The binder covers a patch of helices, strands and loops on a (2Fe-2S)-binding protein from Myxococcota, where basic side chains lie among hydrophobic and polar ones.

Target: MPTVTIVSLVPGDGPKTAECRLGDTLFDAGAKVSAGIDTACVGKGTCGLCRVKIVAGAEHLNPFTDEERKHLGNVYHITKVRLACRCKLTGDVTIAVVRKK

Starting antibody Fv: VH: EVQLQESGPSLVKPSQTLSLTCSVTGDSIRYDAFSWIRKFPGNKLEYMGYIDFDGDTYYHPSLKSRISITRDTSKNQYYLQLNSVTTEDTATYYCARNSLDYWGQGTSVTVSS VL: DIVLTQSPATLSVTPGDSVSLSCRASQSVSDDLHWYQQKSHESPRLLIKYARSLESGIPSRFSGSGSGTDFTLSINSVETEDFGMYFCQQTRTSTLTFGGGTKLEIK

Predicted complex (target, then binder):
């Protein structure tokens, strides 16, 4: 079972851990532990708000999707930001939450 | 909409430090990555580096010993510092957001005695 | 570093002509190749991302093609506002690089 570790950018918050199934999204993982991943499209990939930073385990995610290229732009691999709703798990991943107010 | 504007000196003497500011309006620098790019005389563009939403930086290897990119999120500004400049650092300097989709107007910097 | 070689260096055309600009990479960049326009006294403007995806607000006369090492920017029926510099840029590696540019000028 893939494990997703979710770290917070808020000082003093401890990491959260979600046990997931193969093929679950990072958005699904965040929802299981109330990580506060933003959304307006509820996982449809059309709003670009479910941004997370991949800290470790990028090789356990599908390649960047067309939706991500549309919303995140052409330097996405150097910023290591993905759309949580478009990332499907094949193994352990560690992410940091990128929140808008 | 998102706007970026560079500011700083237009003339810097060799061996000094070039310091530039990018002021961002219309979005918060806490939530995106922001870059510095320069254009040399003769139209050659060079990507210099970025600062990410969590303060992590990346620097082009040829500049890594002399470059620093920092930010002040309370002012919504990020900064370029380039140490030990030479005349080869004469260029137009641009700040830009994520994916290079929004660019500032550019600021011309001459390094001369 | 990945070197991007653009050709021709200058392309002189009459408005209404259709043109193709070349960008060749020294090693494969997959689809991580992007195109910018820069007119005199302006900042660069993103036209095409990921080899062929047209950026929002860019006229449909612009298109991109290619993958790997050989890429083309095409302009169908050049308009007077299209004259200026065109740059390709790769994001395959963290050391991002730009091509040397093609100047599109009026004949």
């Amino acid at each position: 079972m893939p494990t997703v570790t979710i770290v917070s950018l808020v000082p003093g918050d401890g990491p959260k851990t979600a046990e997931c199934r193969l093929g679950d999204t990072l958005f699904d993982a965040g929802a299981k532990v109330s990580a506060g991943i933003d959304t307006a499209c509820v996982g449809k990939g059309t709003c670009g708000l479910c941004r997370v930073k991949i800290v470790a385990g990028a090789e356990h995610l599908n390649p960047f999707t067309d939706e991500e290229r549309k919303h995140l732009g052409n330097v996405y691999h150097i910023t290591k930001v993905r759309l949580a709703c478009r990332c499907k798990l094949t193994g352990d991943v560690t992410i940091a939450v990128v929140r808008k107010k | 909409e998102v706007q970026l504007q560079e500011s700083g000196p237009s003339l810097v003497k060799p061996s000094q430090t070039l310091s530039l500011t990018c002021s961002v309006t219309g979005d918060s620098i806490r939530y995106d990555a922001f870059s510095w790019i320069r254009k040399f005389p003769g139209n050659k563009l060079e990507y210099m580096g970025y600062i990410d939403f969590d303060g992590d930086t990346y620097y082009h290897p040829s500049l890594k010993s002399r470059i620093s990119i920092t930010r002040d999120t309370s002012k919504n500004q990020y900064y370029l510092q380039l140490n030990s400049v030479t005349t080869e650092d004469t260029a137009t300097y641009y700040c830009a957001r994520n994916s290079l989709d929004y660019w500032g107007q550019g600021t011309s910097v001459t390094v001369s005695s | 570093d990945i070197v991007l070689t653009q050709s021709p260096a200058t392309l002189s055309v009459t408005p209404g002509d259709s043109v193709s600009l070349s960008c060749r990479a020294s090693q494969s960049v997959s689809d991580d190749l992007h195109w910018y326009q820069q007119k005199s006294h302006e900042s660069p403007r993103l036209l095409i991302k990921y080899a062929r995806s047209l950026e929002s607000g860019i006229p449909s006369r612009f298109s991109g093609s290619g993958s790997g090492t050989d890429f083309t920017l095409s302009i169908n029926s050049v308009e007077t506002e299209d004259f200026g510099m065109y740059f390709c840029q790769q994001t395959r590696t963290s050391t991002l690089t730009f091509g040397g540019g093609t100047k599109l000028e009026i004949k």

All structures and binding effects here are computed predictions, with no experimental measurement behind them. Binder residues carry a VH or VL label, and unlabelled residues belong to the target. Numbering is sequential along each chain.

## Round 1

Q: VH Tyr31 rests against Arg99 and Lys100, and VH Phe53 against Leu9, Lys53, Val81 and Val98. VH Phe34 has no steady contact. In CDR-L3, VL Thr91 touches Asn74 and Val75, hydrogen-bonds to the Asn74 backbone, and bonds to His77 through its own backbone. Do VH Y31F, F34Y and F53Y with VL T91L enhance affinity?

A: No, predicted affinity is greatly diminished. The variant cannot be placed reliably, so no single replacement can be blamed.

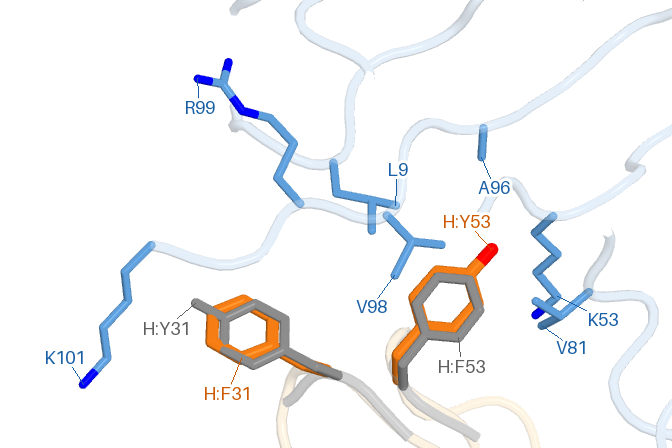
VH F53Y and Y31F are overlaid on the earlier pose near Leu9, Lys53, Val81 and Arg99, with old side chains gray, new ones orange and target residues blue. Here and below, any dashes link polar atoms that lie close in one sampled model; a bond that most other predictions lack is treated as absent in the text.

## Round 2

Q: VH Tyr31 meets Arg99 and Lys100, while VL Thr91 holds Asn74, Val75 and His77. Would VH Y31W with VL T91R be worth keeping?

A: No, modelled binding declines sharply. Both side chains grow, but without a dependable pose the cause stays open.

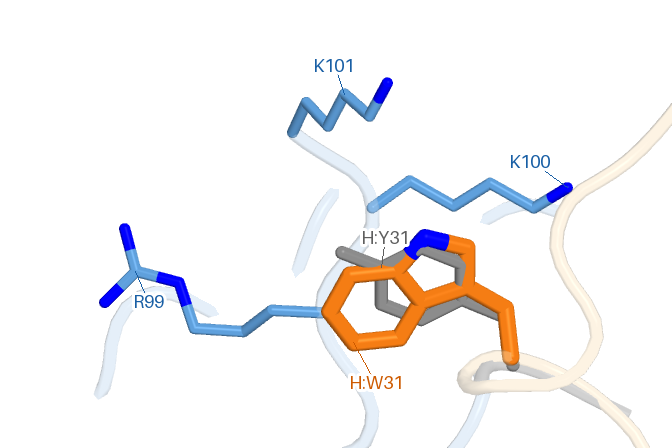
VH Y31W is overlaid on the earlier pose beside Arg99, Lys100 and Lys101.

## Round 3

Q: VL Leu96 lies against Ile78, and VL Ser53 has no lasting contact. What happens if VL S53L and L96P join VH Y31F and VL T91L?

A: Predicted binding decreases, and the new contacts are uncertain. Proline might distort CDR-L3, but its effect is not isolated.

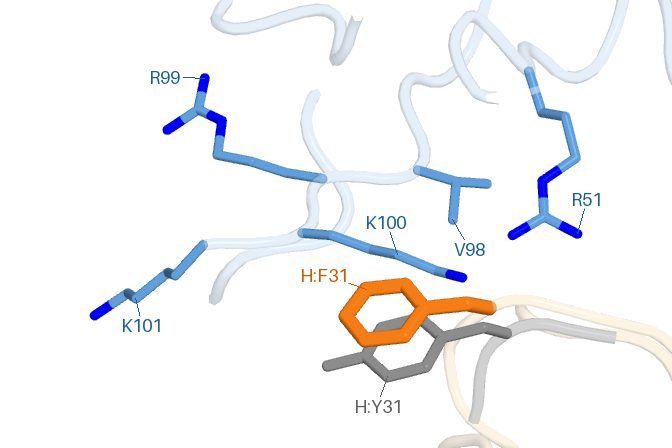
VH Y31F appears with Arg51, Val98, Arg99 and Lys100.

## Round 4

Q: VL Thr91 bonds to Asn74 and His77, and VL Ser94 grazes Ile78. True or false: VL T91L with S94G strengthens binding.

A: False; computed binding gets weaker. No clear pose emerges, though leucine lacks threonine's hydrogen-bonding hydroxyl and glycine may loosen the loop.

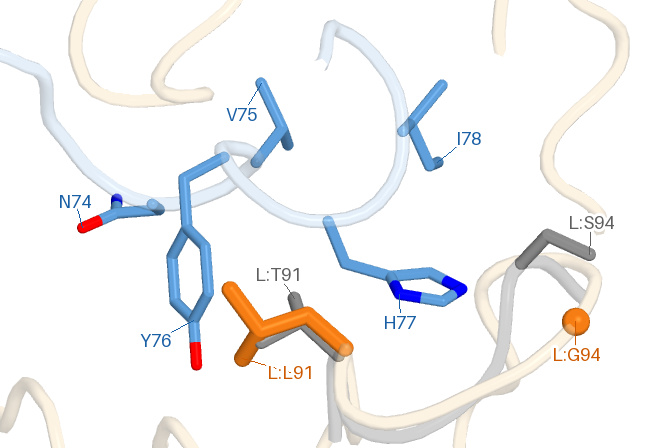
VL T91L and S94G appear with Asn74 through Ile78.

## Round 5

Q: VH Phe53 covers the patch around Val81, while VH Asn98 in CDR-H3 brushes Val75 and Thr79. Do VH F53P and N98R compromise binding?

A: Yes, predicted binding is severely compromised. The pose is unresolved; losing an aromatic ring or bringing positive charge to a basic surface could each contribute.

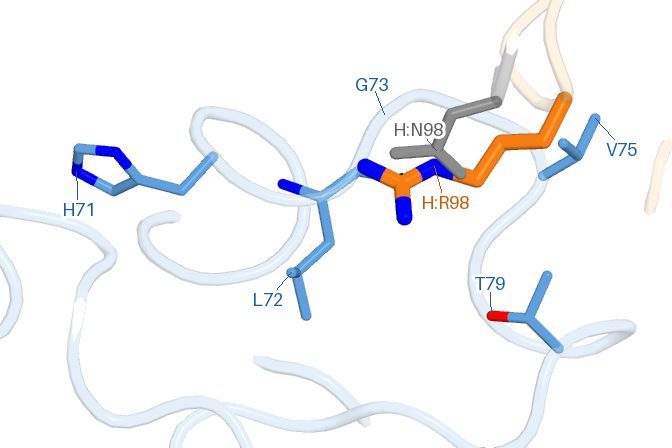
VH N98R appears with Leu72, Gly73, Val75 and Thr79.

## Round 6

Q: VH Asn98 only skims Val75 and Thr79, as VL Asp32 does Tyr76. What is the likely effect of VH N98L with VL D32Y?

A: A predicted gain in binding, and this variant becomes the current lead. VH Leu98 settles against Val75 and Tyr76, and VL Tyr32 against His77. The added packing plausibly outweighs the contacts lost between VH Tyr31 and Lys100 and between VH Tyr50 and Ile78.

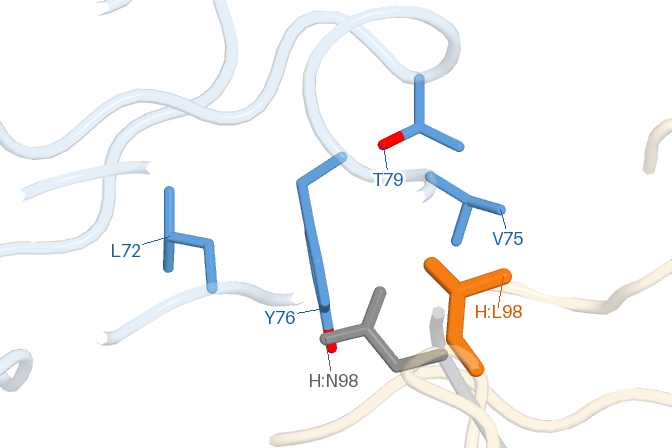
VH N98L appears with Leu72, Val75, Tyr76 and Thr79.

## Round 7

Q: VH Arg30 has no steady partner, while VL Thr91 holds Asn74, Val75 and His77. Do VH R30T and VL T91R enhance affinity over the current lead?

A: No, modelled affinity is much diminished. There is no trustworthy pose to explain why.

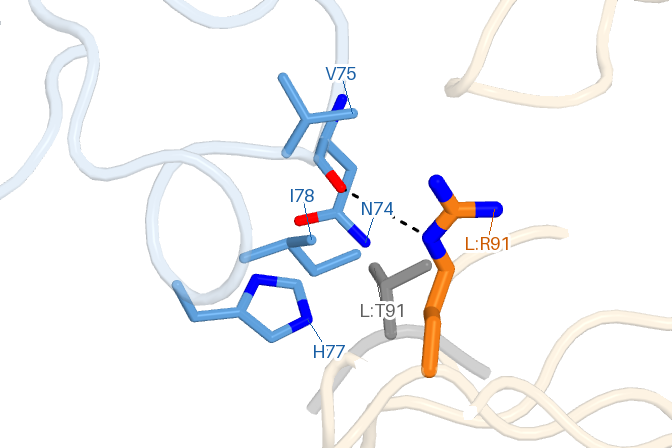
VL T91R appears with Asn74, Val75, His77 and Ile78.

## Round 8

Q: VH Tyr31 now leans on Arg99, and VL Tyr32 on His77. Would VH Y31F with VL Y32D be worth adopting?

A: No, predicted binding declines. VH Phe31 only grazes Arg51 and Arg99, VL Asp32 scarcely reaches Tyr76 and His77, and VL Asp31 loses a salt bridge to Arg69. Looser contact at both sites probably costs the design.

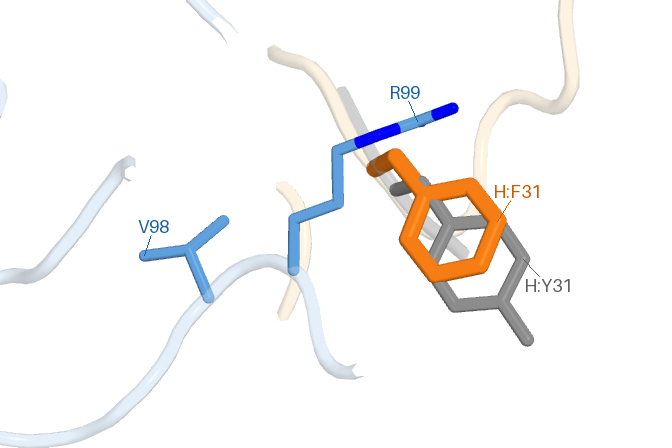
VH Y31F appears with Val98 and Arg99.

## Round 9

Q: VL Ser30 makes no stable contact, while VL Thr91 bonds to Asn74 and His77. What happens with VL S30D and T91R?

A: Computed binding decreases steeply, with no reliable pose. VL T91R recurs in several large losses, which makes it a suspect, although it has always had company.

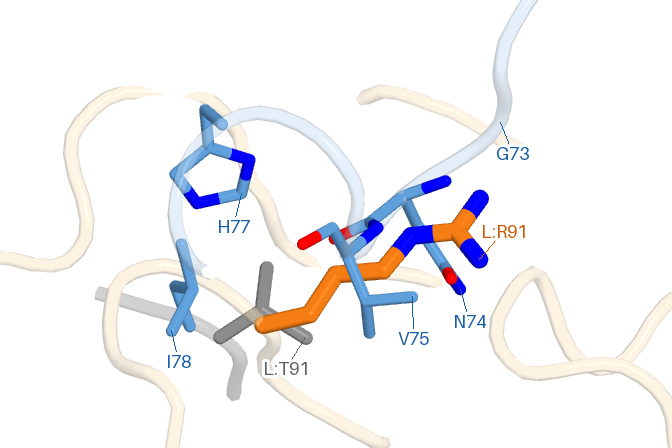
VL T91R is overlaid on the earlier pose near Gly73, Asn74, Val75 and His77.

## Round 10

Q: VH Phe53 sits against Val81 and Val98, and VL Tyr32 against His77. True or false: VH F53I with VL Y32T strengthens binding.

A: False; predicted binding weakens. VL Thr32 still touches His77, but VH Ile53 trades both valines for Lys53. That lost hydrophobic cover may outweigh new contacts elsewhere with Val98, Asn74 and Ile78.

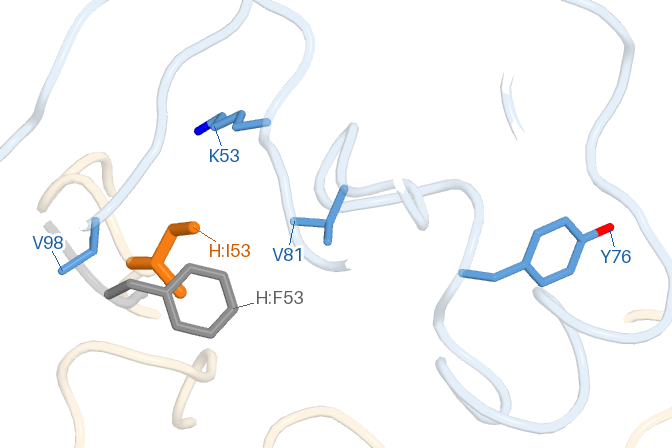
VH F53I appears with Lys53, Tyr76, Val81 and Val98.

## Round 11

Q: VH Tyr31 contacts Arg99, and VL Thr91 holds Asn74, Val75 and His77. Do VH Y31F and VL T91L compromise binding?

A: Yes, modelled binding suffers heavily. Each replacement removes a hydroxyl, but the pose is too uncertain to show which loss matters.

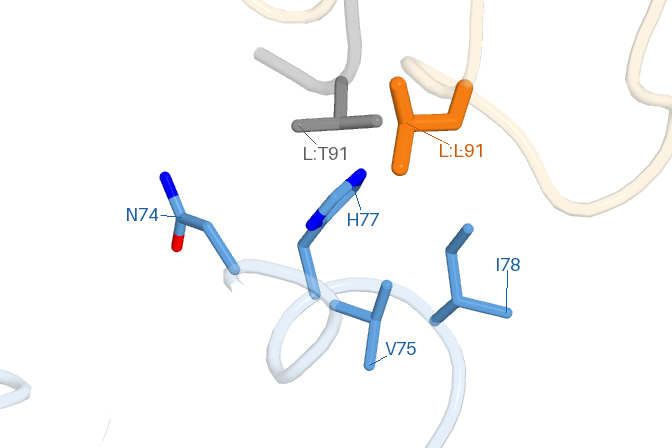
VL T91L appears with Asn74, Val75, His77 and Ile78.

## Round 12

Q: VH Tyr31 touches Arg99, and VH Asp52 forms a salt bridge with Lys53. VH Arg30 and VL Ser30 lack steady contacts. What is the likely effect of VH R30T, Y31W and D52Q with VL S30D?

A: A gain is predicted, and all four enter the current lead. VH Trp31 spreads across Leu49, Arg51, Val98, Arg99 and Lys100, and its backbone bonds to Arg51. VH Gln52 gives up the salt bridge to lie against Thr79 and bond to its backbone.

VH Thr30 brushes the target's C-terminal end, and VL Asp30 finds no partner. A hydrogen bond to Asn74 passes from VL Tyr36 to VL His34. The broad indole seems suited to the hydrophobic residues and long basic side chains here, though credit belongs to the whole set.

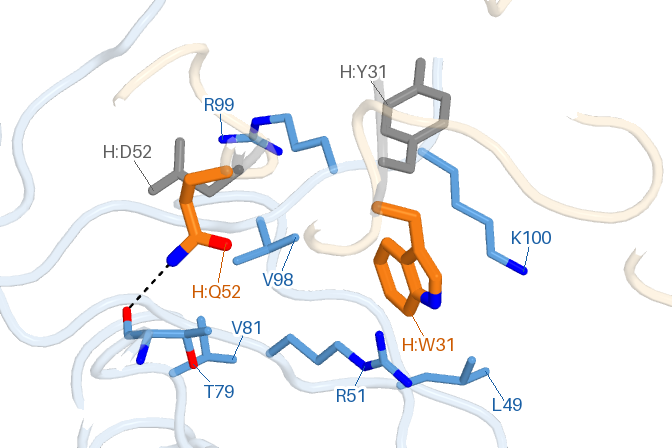
VH Y31W and D52Q appear with Leu49, Arg51, Thr79 and Val98 through Lys100.

## Round 13

Q: VH Trp31 spans Leu49, Arg51 and Val98 through Lys100, while VH Phe53 covers Leu9, Lys53, Val81 and Val98. Do VH W31D and F53L enhance affinity?

A: No, expected affinity is diminished. VH Asp31 keeps only the backbone bond to Arg51, and VH Leu53 reaches only Val81. Even this basic region appears to reward broad packing over smaller side chains and added negative charge.

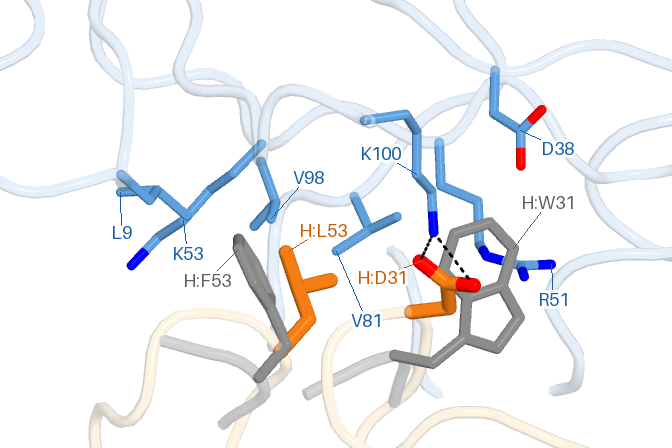
VH W31D and F53L appear with Leu9, Arg51, Lys53, Val81 and Val98.

## Round 14

Q: VL Arg92 lightly touches His77, as VL Leu96 now does Ile78. Would VL R92K with L96M be worth keeping?

A: Not especially; predicted binding barely changes, and the current lead stays. VL Lys92 remains marginal, while VL Met96 rests on Val75 and Ile78. The extra contact brings no evident benefit.

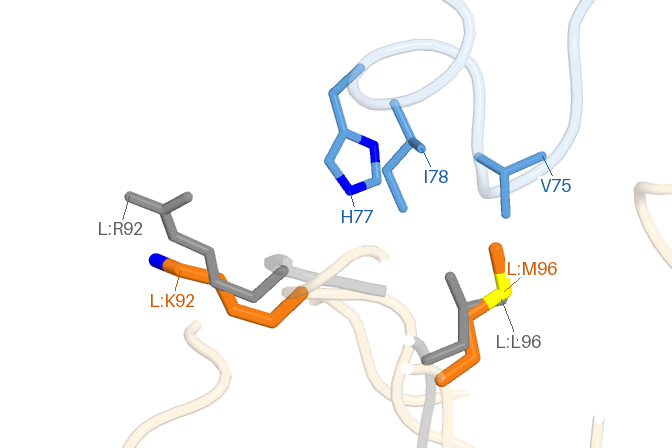
VL L96M and R92K appear with Val75, His77 and Ile78.

## Round 15

Q: VH Tyr58 has no steady contact, while VL His34 presses against Asn74 and hydrogen-bonds to it. What happens with VH Y58H and VL H34T?

A: Modelled binding increases, and both join the current lead. VL Thr34 keeps the hydrogen bond, VL Tyr50 gains one to the Asn74 backbone, and VH His58 remains without a partner. The smaller threonine may let this target loop seat better, though the two replacements are not tested apart.

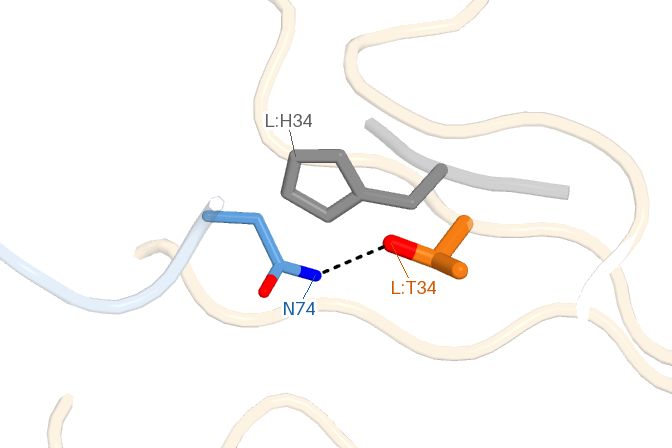
VL H34T appears with Asn74.

## Round 16

Q: VH Ile29 has no lasting contact, while VL Thr91 touches Val75 and bonds to Asn74 and His77. True or false: VH I29L with VL T91R strengthens binding.

A: False; predicted binding is essentially unchanged, and neither is kept. VL Arg91 retains both bonds and packs against Asn74 instead of Val75, while VL Thr34 and VL Tyr50 lose their bonds to Asn74. Arginine is thus tolerated in this setting, and the contacts do not explain the contrast with earlier rounds.

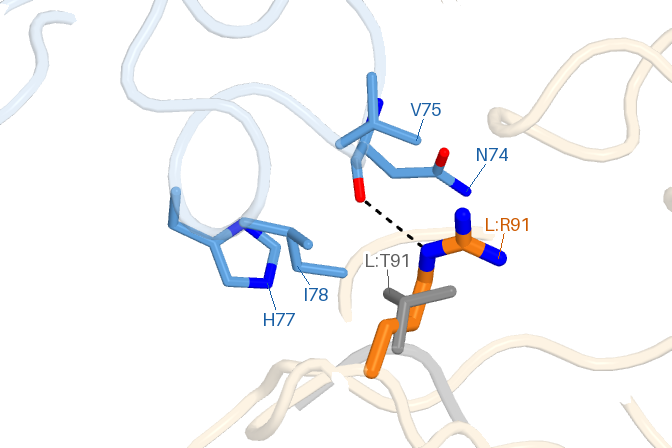
VL T91R appears with Asn74, Val75, His77 and Ile78.

## What the target favors

The best design comes from round 15 and carries VH R30T, Y31W, D52Q, Y58H and N98L with VL S30D, D32Y and H34T. It is predicted to bind far better than the start, with moderate confidence in its modelled interface.

Final design: VH: EVQLQESGPSLVKPSQTLSLTCSVTGDSITWDAFSWIRKFPGNKLEYMGYIQFDGDTHYHPSLKSRISITRDTSKNQYYLQLNSVTTEDTATYYCARLSLDYWGQGTSVTVSS VL: DIVLTQSPATLSVTPGDSVSLSCRASQSVDDYLTWYQQKSHESPRLLIKYARSLESGIPSRFSGSGSGTDFTLSINSVETEDFGMYFCQQTRTSTLTFGGGTKLEIK

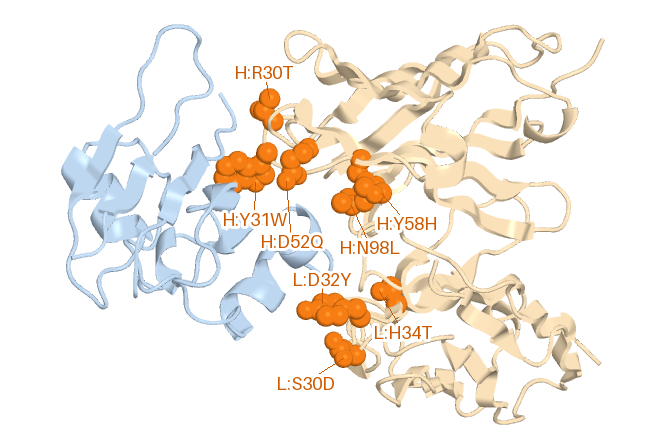
The whole final complex shows the target in pale blue and the binder in pale orange, with side chains that differ from the start as orange spheres.

The predictions favor large aromatics around Val98: tryptophan at VH 31 and phenylalanine at VH 53. Acidic residues meet the target's positive charges, with VH Asp32 pairing with Arg51, VH Asp54 and VH Asp56 with Lys53, and VL Asp31 with Arg69. Neutral VH Gln52 bonds to the Thr79 backbone.

Along Asn74 to His77, they favor hydrophobic leucine at VH 98, tyrosine at VL 32, and hydrogen bonds to Asn74 from VL Thr34, VL Tyr50 and VL Thr91.

They argue against shrinking VH 31, VH 53 or VL 32, and against leucine at VL 91, where arginine is at best neutral. Because replacements always come in groups, these preferences are inferences from combinations.